Replacements in a minibinder against an NlpC/P60 domain

The binder covered a surface of strands, loops and a short helical stretch on an NlpC/P60 domain-containing protein from Bacteroidota. Aromatic and aliphatic side chains lay there among polar and basic ones.

Target sequence: MGTSNNSDISIHNGITMNPVDRVKDKEAAKINPTEGNTLQKKYASMLGVLPNMLHNFSLYQFIDEWYGVRYRYGGTDKSGIDCSAFVQRLYEQVFGTDVVRTAFEQFQSVDLMKNINNLREGDLVFFRIHRKRISHVGIYLVNNFFVHASLSQGVMISNLNEDYWQRFFAGAGRVMHDNG

Starting binder, 72 residues: QIDLSDDEFTKKFEIAFNQFLEEFKEAKKKGGSKEFLKKLIKKGFKALKKRFSGFDEDDAAFVKYEFRLVGR

Modelled complex:
């Protein structure tokens, strides 16, 4: 039933009760894969792929919101953030998953990948920059690009094929989640 | 980039580097000439190398890369 056509059914009862619900509605609307949007076009161009290759709109919305946020040792928010805390904020907001605090702990917590050709969006990439220790981490996107909080530029996208990142690359791994 | 679990040397090194990086950013913001900025990088590089007896090629690569990014 519910064909009462003024059907109270839904039109008059659709109320957004709080900002979080409205944000969710916007994100859901923006994940339509056939809809070209400015955000997808921006990041697809940056990452060297077609816009329809970027399916996770909430991921790129998060990256765009955080892009350029400055680095701060031990930082955990937009006033300053370090590399492993940025992974935490991204995973919490985009994937609904809690991740351990430090880059070394994150390295220990993932299923370490044997073949980097298996990298997928969301996988963690790790680097030993100082003293042969895991000291930096980022989140893989596509086409060898990853997003991370760099010391001098803050949150930015970099490419694994740069000689610098190849020099320090220590491995990559996949975060476990409830379904896995 | 330094992590909370890093050793005492790495913490001190990154703090010193970050202080120098902020000096460089300030000089650039004030319109420092390319030559002045290059001298500032050389001075900072020498100071880090002198201060930190464990300074190695990886530290040098890190410092050079980060200044390349800021200099753009």
């Amino acid at each position: 039933m519910g064909t009462s056509n003024n059907s109270d059914i839904s039109i008059h009862n659709g109320i957004t009760m709080n900002p979080v619900d409205r944000v969710k509605d916007k994100e859901a609307a923006k994940i339509n894969p056939t809809e070209g949007n400015t955000l997808q076009k921006k990041y697809a161009s940056m990452l060297g792929v077609l816009p329809n290759m970027l399916h996770n709109f909430s991921l790129y919305q998060f990256i765009d919101e955080w892009y350029g946020v400055r680095y701060r040792y031990g930082g955990t928010d937009k006033s300053g953030i370090d590399c492993s805390a940025f992974v935490q904020r991204l995973y919490e907001q985009v994937f609904g998953t809690d991740v351990v605090r430090t880059a070394f702990e994150q390295f220990q917590s993932v299923d370490l990948m044997k073949n980097i050709n298996n990298l997928r969006e969301g996988d963690l990439v790790f680097f030993r920059i100082h003293r042969k220790r895991i000291s930096h981490v980022g989140i893989y996107l596509v086409n060898n690009f990853f997003v991370h909080a760099s010391l001098s530029q803050g949150v930015m996208i970099s490419n694994l094929n740069e000689d610098y990142w190849q020099r320090f690359f220590a491995g990559a791994g996949r975060v476990m989640h409830d379904n896995g | 980039q330094i992590d909370l679990s890093d050793d005492e040397f790495t913490k001190k090194f990154e703090i010193a580097f970050n202080q120098f990086l902020e000096e460089f950013k300030e000089a650039k913001k004030k319109g420092g000439s390319k030559e002045f900025l290059k001298k500032l990088i050389k001075k900072g590089f020498k100071a880090l190398k002198k201060r930190f007896s464990g300074f190695d090629e990886d530290d040098a690569a890190f410092v050079k890369y980060e200044f390349r990014l800021v200099g753009r």

Binder helices 1 and 3 faced the target around its H130, L151, S152 and Y164. Structures and binding outcomes alike were computed, not measured. Each mutant was made from, and compared with, the best design so far, called the reference. Below, target residues are labelled as such, and all others are the binder's.

1. Helix 1 received E to H at position 14 and N to Q at position 18. Both old residues grazed target L151, and E14 also grazed target H130. With these replacements, the target was predicted to find the binder a tighter partner, and the mutant became the reference. H14 lay against target H130 and hydrogen-bonded to it, while Q18 reached the target's Y71 backbone and L151. Either new hydrogen bond could have helped.

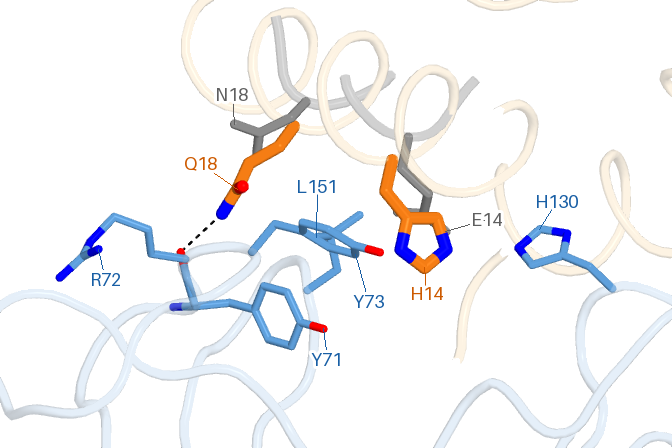
E to H at 14 and N to Q at 18 near target Y71, H130 and L151, with old side chains gray, new ones orange and target residues blue. Dashes in these pictures mark polar contacts in a single prediction; the text follows the consensus of the predictions, so the two can differ.

2. The replacements were K to R at position 25, E to Y at 57 and F to L at 62. K25 had hydrogen-bonded to the target's S152 backbone, E57 had skimmed target R167, and F62 had rested on target I129, H130 and L151. In silico, affinity declined steeply relative to the reference. No reliable binding arrangement emerged. Leucine may have been too small for the ring's site, though it was not tested alone.

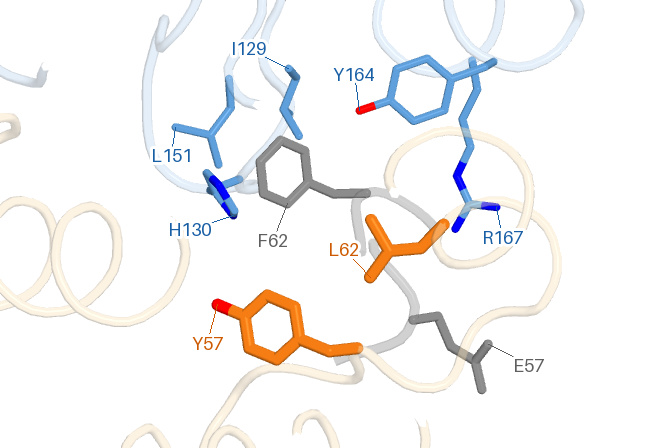
F to L at 62 and E to Y at 57, overlaid on the earlier pose, near target I129, H130, L151 and R167.

3. This mutant combined D to M at position 6, K to A at 11, Y to M at 65 and E to K at 66. D6 and K11 had leaned on target Y73, while Y65 had hydrogen-bonded to target E162 and W165, and E66 to target S152. The set was predicted to strongly disfavor binding. The binder could not be placed with confidence, perhaps because lysine cannot accept hydrogen bonds as glutamate does.

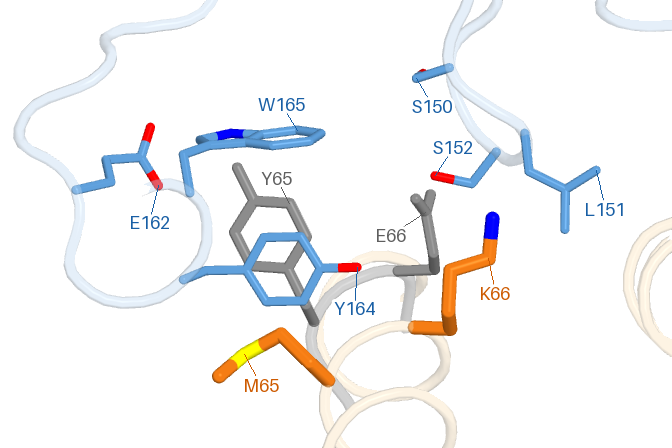
Y to M at 65 and E to K at 66, overlaid on the earlier pose, near target S152, E162 and W165.

4. The replacements were K to M at position 11, F to I at 13, F to S at 17 and E to S at 66. The old residues had touched target Y73, H130, L151 and S152, respectively. Once these were adopted, the modelled binder bound far more loosely. Its placement was uncertain, plausibly because both contacting helices had been disturbed at once.

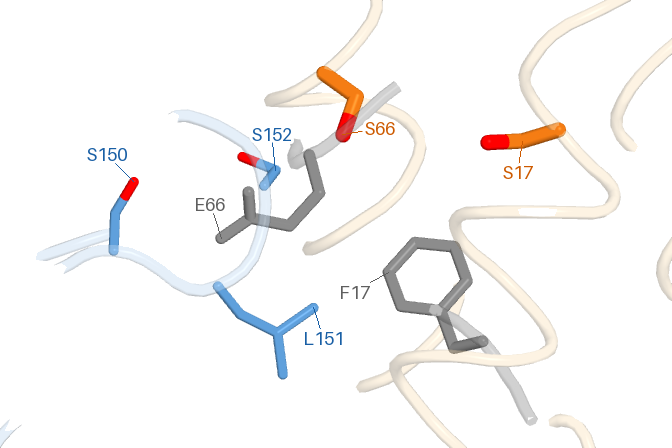
E to S at 66 and F to S at 17 near target S150, L151 and S152.

5. Helix 3 received F to M at position 62 and E to F at 66. F62 had covered target I129, H130 and L151, and E66 had hydrogen-bonded to target S152. The target was predicted to find this a much looser partner. The binder shifted, with M62 against target I129, H130 and Y164, and F66 against target L151, S152 and Y164. Nonpolar packing apparently could not make up for the lost hydrogen bonds, the lost ring at 62, or both.

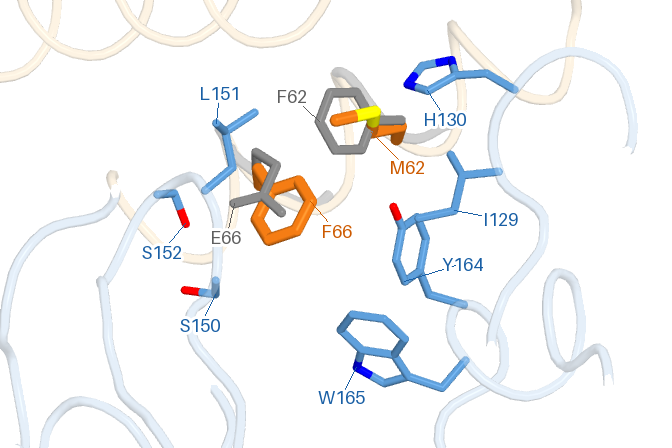
F to M at 62 and E to F at 66 near target I129, H130, L151, S152 and Y164.

6. This mutant carried D to Y at position 3, D to T at 6, D to H at 59 and A to Y at 61. D3 had brushed target T102, D6 and A61 had met target Y73 and F168 respectively, and D59 had hydrogen-bonded to target H130. Computed affinity fell far below the reference, and no dependable complex formed. Removing acids beside a basic surface, or crowding target F168 with tyrosine, may have been responsible.

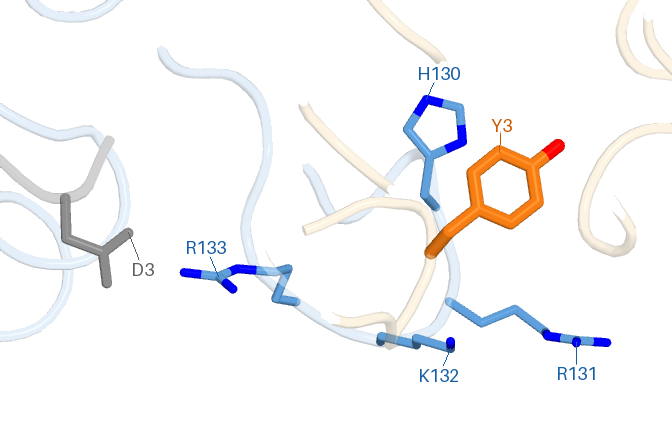
D to Y at 3, overlaid on the earlier pose, near target H130, R131, K132 and R133.

7. The replacements were D to N at position 3, F to N at 17, Q to G at 18 and V to I at 70. D3 and V70 had made marginal contact, whereas F17 and Q18 had lain on target L151, with Q18 also bonding to the target's Y71 backbone. Together they heavily disfavored predicted binding, leaving the pose unresolved. Glycine was a plausible cause, since it removes the bonding side chain and tends to weaken helices.

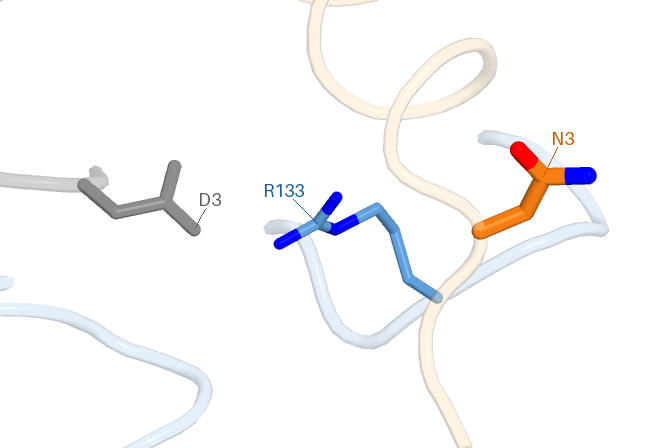
D to N at 3, overlaid on the earlier pose, near target R133.

8. D to H at position 3, in the opening loop, accompanied K to A at 30 in helix 1. D3 had grazed target T102, and K30 had no lasting contact. Once these were adopted, the binder was predicted to bind more tightly, and it became the reference. Neither new residue held the target, but the pose shifted, and D6 gained a salt bridge to target R131 and contact with target R133. The benefit was probably indirect.

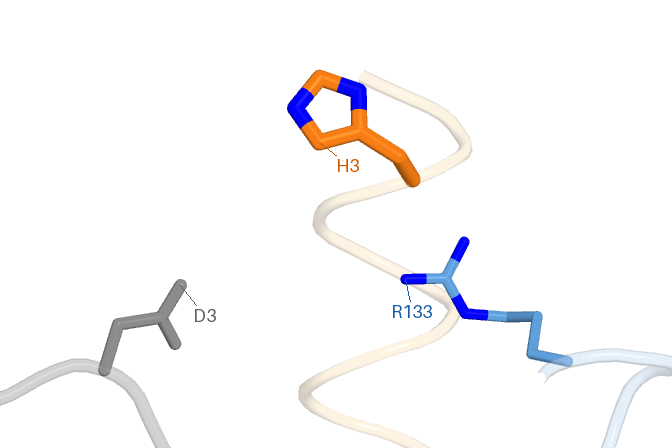
D to H at 3 near target R133, with the old binder overlaid on the new pose.

9. This mutant paired E to D at position 22 with V to I at 70. E22 had scarcely reached target R70, and V70 had rested on target S152. The target was predicted to find it an essentially unchanged partner, so the reference stayed. D22 formed a salt bridge with target R70, and I70 kept valine's contact. The bridge may have been too exposed to add much.

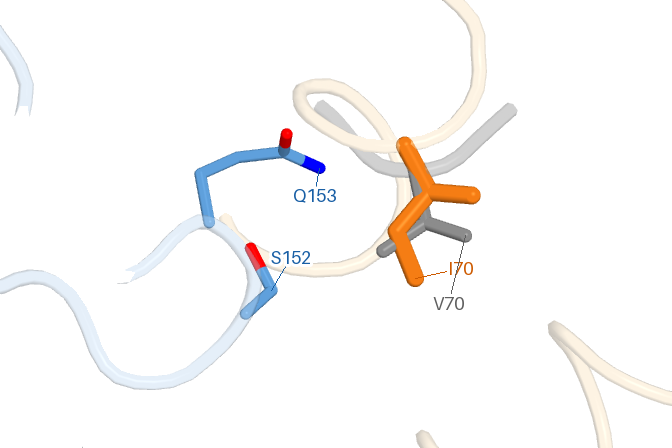
V to I at 70 near target S152 and Q153.

10. The replacements were T to I at position 10, F to A at 17, K to R at 64 and Y to H at 65. T10 had skimmed target Y73 and H130, F17 had covered target L151, K64 had no stable partner, and Y65 had hydrogen-bonded to target E162 and W165. In silico, affinity improved, making this the reference. I10 packed against target H130, D6 bridged to target R133, Q18 bonded to the target's L151 backbone, and the S53 backbone bonded to target R131. These gains apparently outweighed the loss of tyrosine's hydrogen bonds and the like charges of R64 and target R167. H65 still touched target Y164.

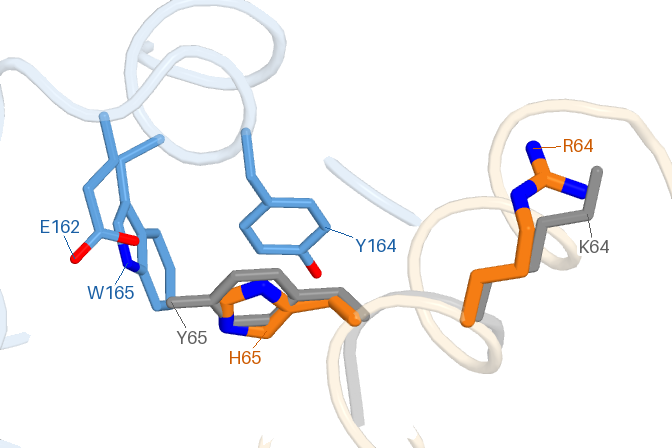
Y to H at 65 and K to R at 64 near target E162, Y164 and W165.

11. This mutant carried A to F at position 17, E to D at 57 and V to I at 70. A17 had brushed target L151, the E57 backbone had bonded to target R167, and V70 had grazed target S152 and Q153. The combination disfavored predicted binding. F17 and I70 packed against target L151 and S152 respectively, but H14 lost a hydrogen bond to target Y71, and Q18 lost its bond to the target's L151 backbone. The restored ring may have displaced these polar neighbors.

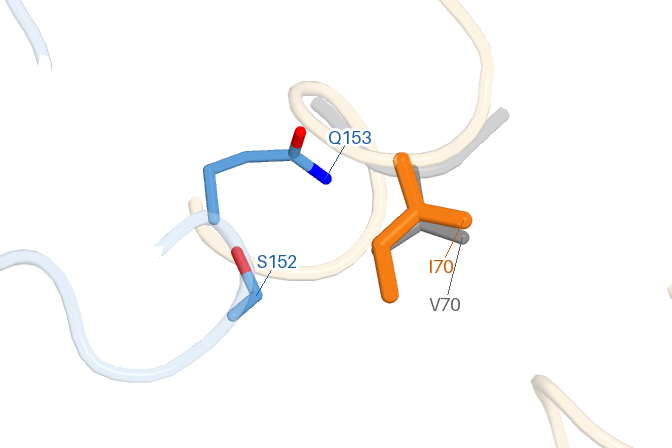
V to I at 70 beside target S152 and Q153.

12. The replacements were F to L at position 13, E to D at 22 and F to L at 45. F13 had leaned on target H130, E22 had grazed target R70, and F45 in helix 2 had no regular target contact. With these adopted, the modelled binder bound more tightly and became the reference. D22 bridged to target R70, L13 eased away from target H130, and target R167 lost both its repulsive neighbor R64 and its bond to E57. The same bridge had brought no net gain in mutant 9, so the leucines may have contributed.

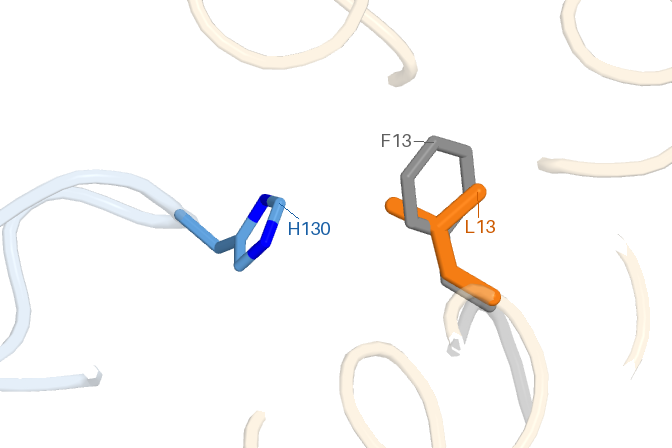
F to L at 13 near target H130.

13. This mutant combined F to Q at position 9, K to F at 11, E to T at 66 and L to I at 69. F9, K11 and E66 had engaged target R131, Y73 and S152 respectively, and L69 had covered target Q153 and M156. The target was predicted to find it a far looser partner. No trustworthy pose emerged, and threonine was possibly too short to reproduce glutamate's hydrogen bonds.

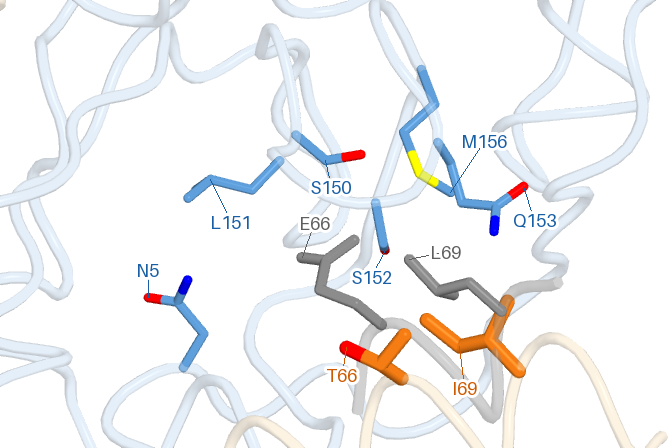
E to T at 66 and L to I at 69 near target S152, Q153 and M156.

14. The replacements were K to R at position 11, L to F at 13 and E to R at 66. K11 had rested on target Y73, L13 had skimmed target H130, and E66 had held target L151 and S152. Computed affinity dropped sharply, and the binder's placement was unresolved. Earlier references had tolerated F13, and R11 kept its charge, so the reversal at 66 seemed the likeliest cause.

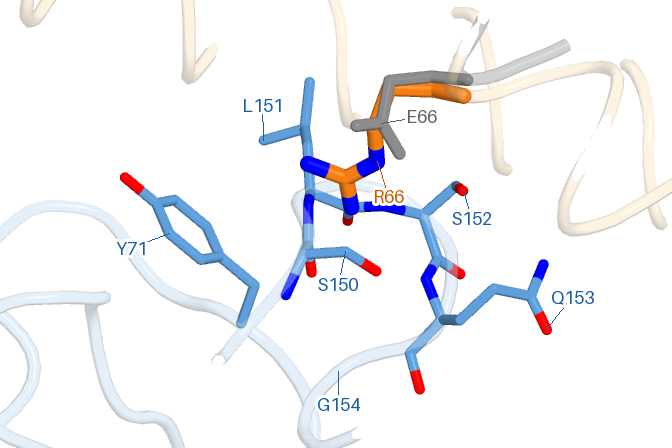
E to R at 66, overlaid on the earlier pose, near target L151, S152 and Q153.

15. This mutant carried A to L at position 17, L to M at 40, R to P at 68 and R to N at 72. A17 had lightly touched target L151, and the others had no persistent contact. The set strongly disfavored predicted binding. L17 settled on target L151, while Q18 lost its hold there and its packing against target R70. Leucine may have crowded Q18, and proline may have distorted helix 3.

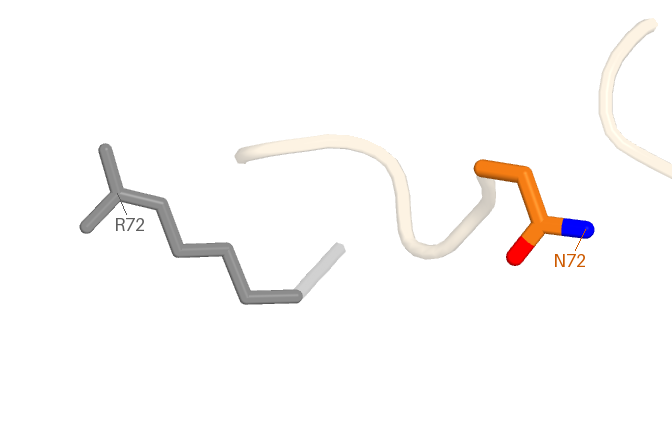
R to N at 72, with the old binder overlaid on the new pose and no target residue near enough to draw.

16. A to R at position 17 accompanied L to H at 69. A17 had grazed target L151, and L69 had lain across target Q153 and M156. Once these were adopted, the binder was predicted to bind far more loosely. No reliable contacts were available to explain this, though both replacements put bulky polar groups beside nonpolar target side chains.

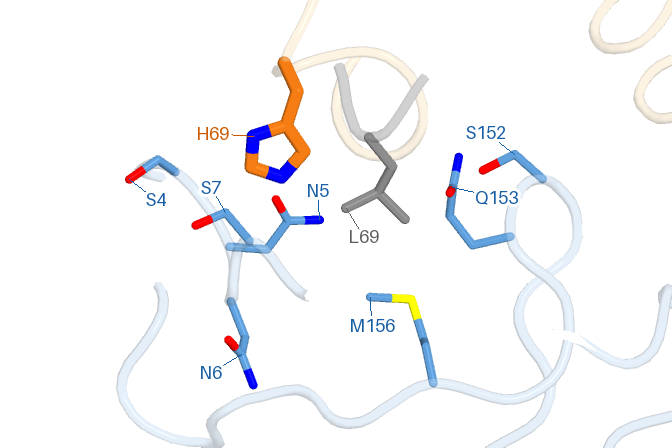
L to H at 69, overlaid on the earlier pose, near target S152, Q153 and M156.

Mutant 12 was the best design overall, carrying forward the replacements of mutants 1, 8 and 10 with its own. Its interface was confidently modelled, and its predicted binding was far better than the starting binder's.

Final sequence: QIHLSDDEFIKKLHIAAQQFLDEFKEAKKAGGSKEFLKKLIKKGLKALKKRFSGFDEDDAAFVRHEFRLVGR

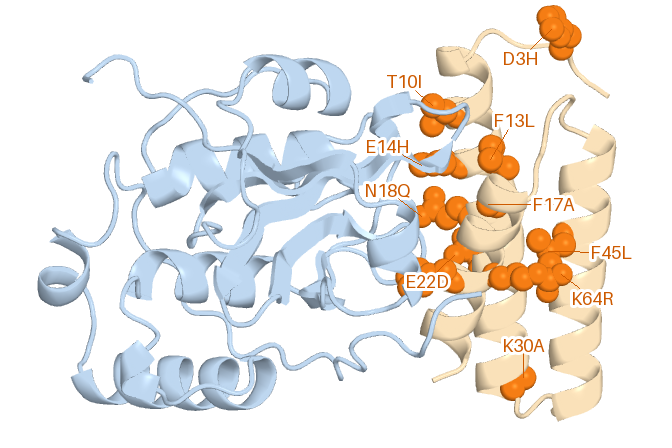
The final complex, with the target pale blue, the binder pale orange and side chains that differ from the start as orange spheres.

On helix 3, the predictions favored glutamate at 66 bonding to target S152, phenylalanine at 62 over target I129, H130 and L151, a ring at 65 against target Y164, and leucine at 69 on target Q153 and M156. On helix 1, they favored hydrogen-bonding H14 and Q18 toward target Y71, H130 and L151, with nonpolar I10, K11 against target Y73, and a small alanine at 17. Aspartates at 6, 7, 22 and 58 complemented the target's R70, R131, K132, R133 and R167. The predictions disfavored mutants that replaced E66, F62 or L69, returned bulk to 17, or put glycine or proline in the contacting helices. Since every mutant combined replacements, each of these single-position preferences remained an inference.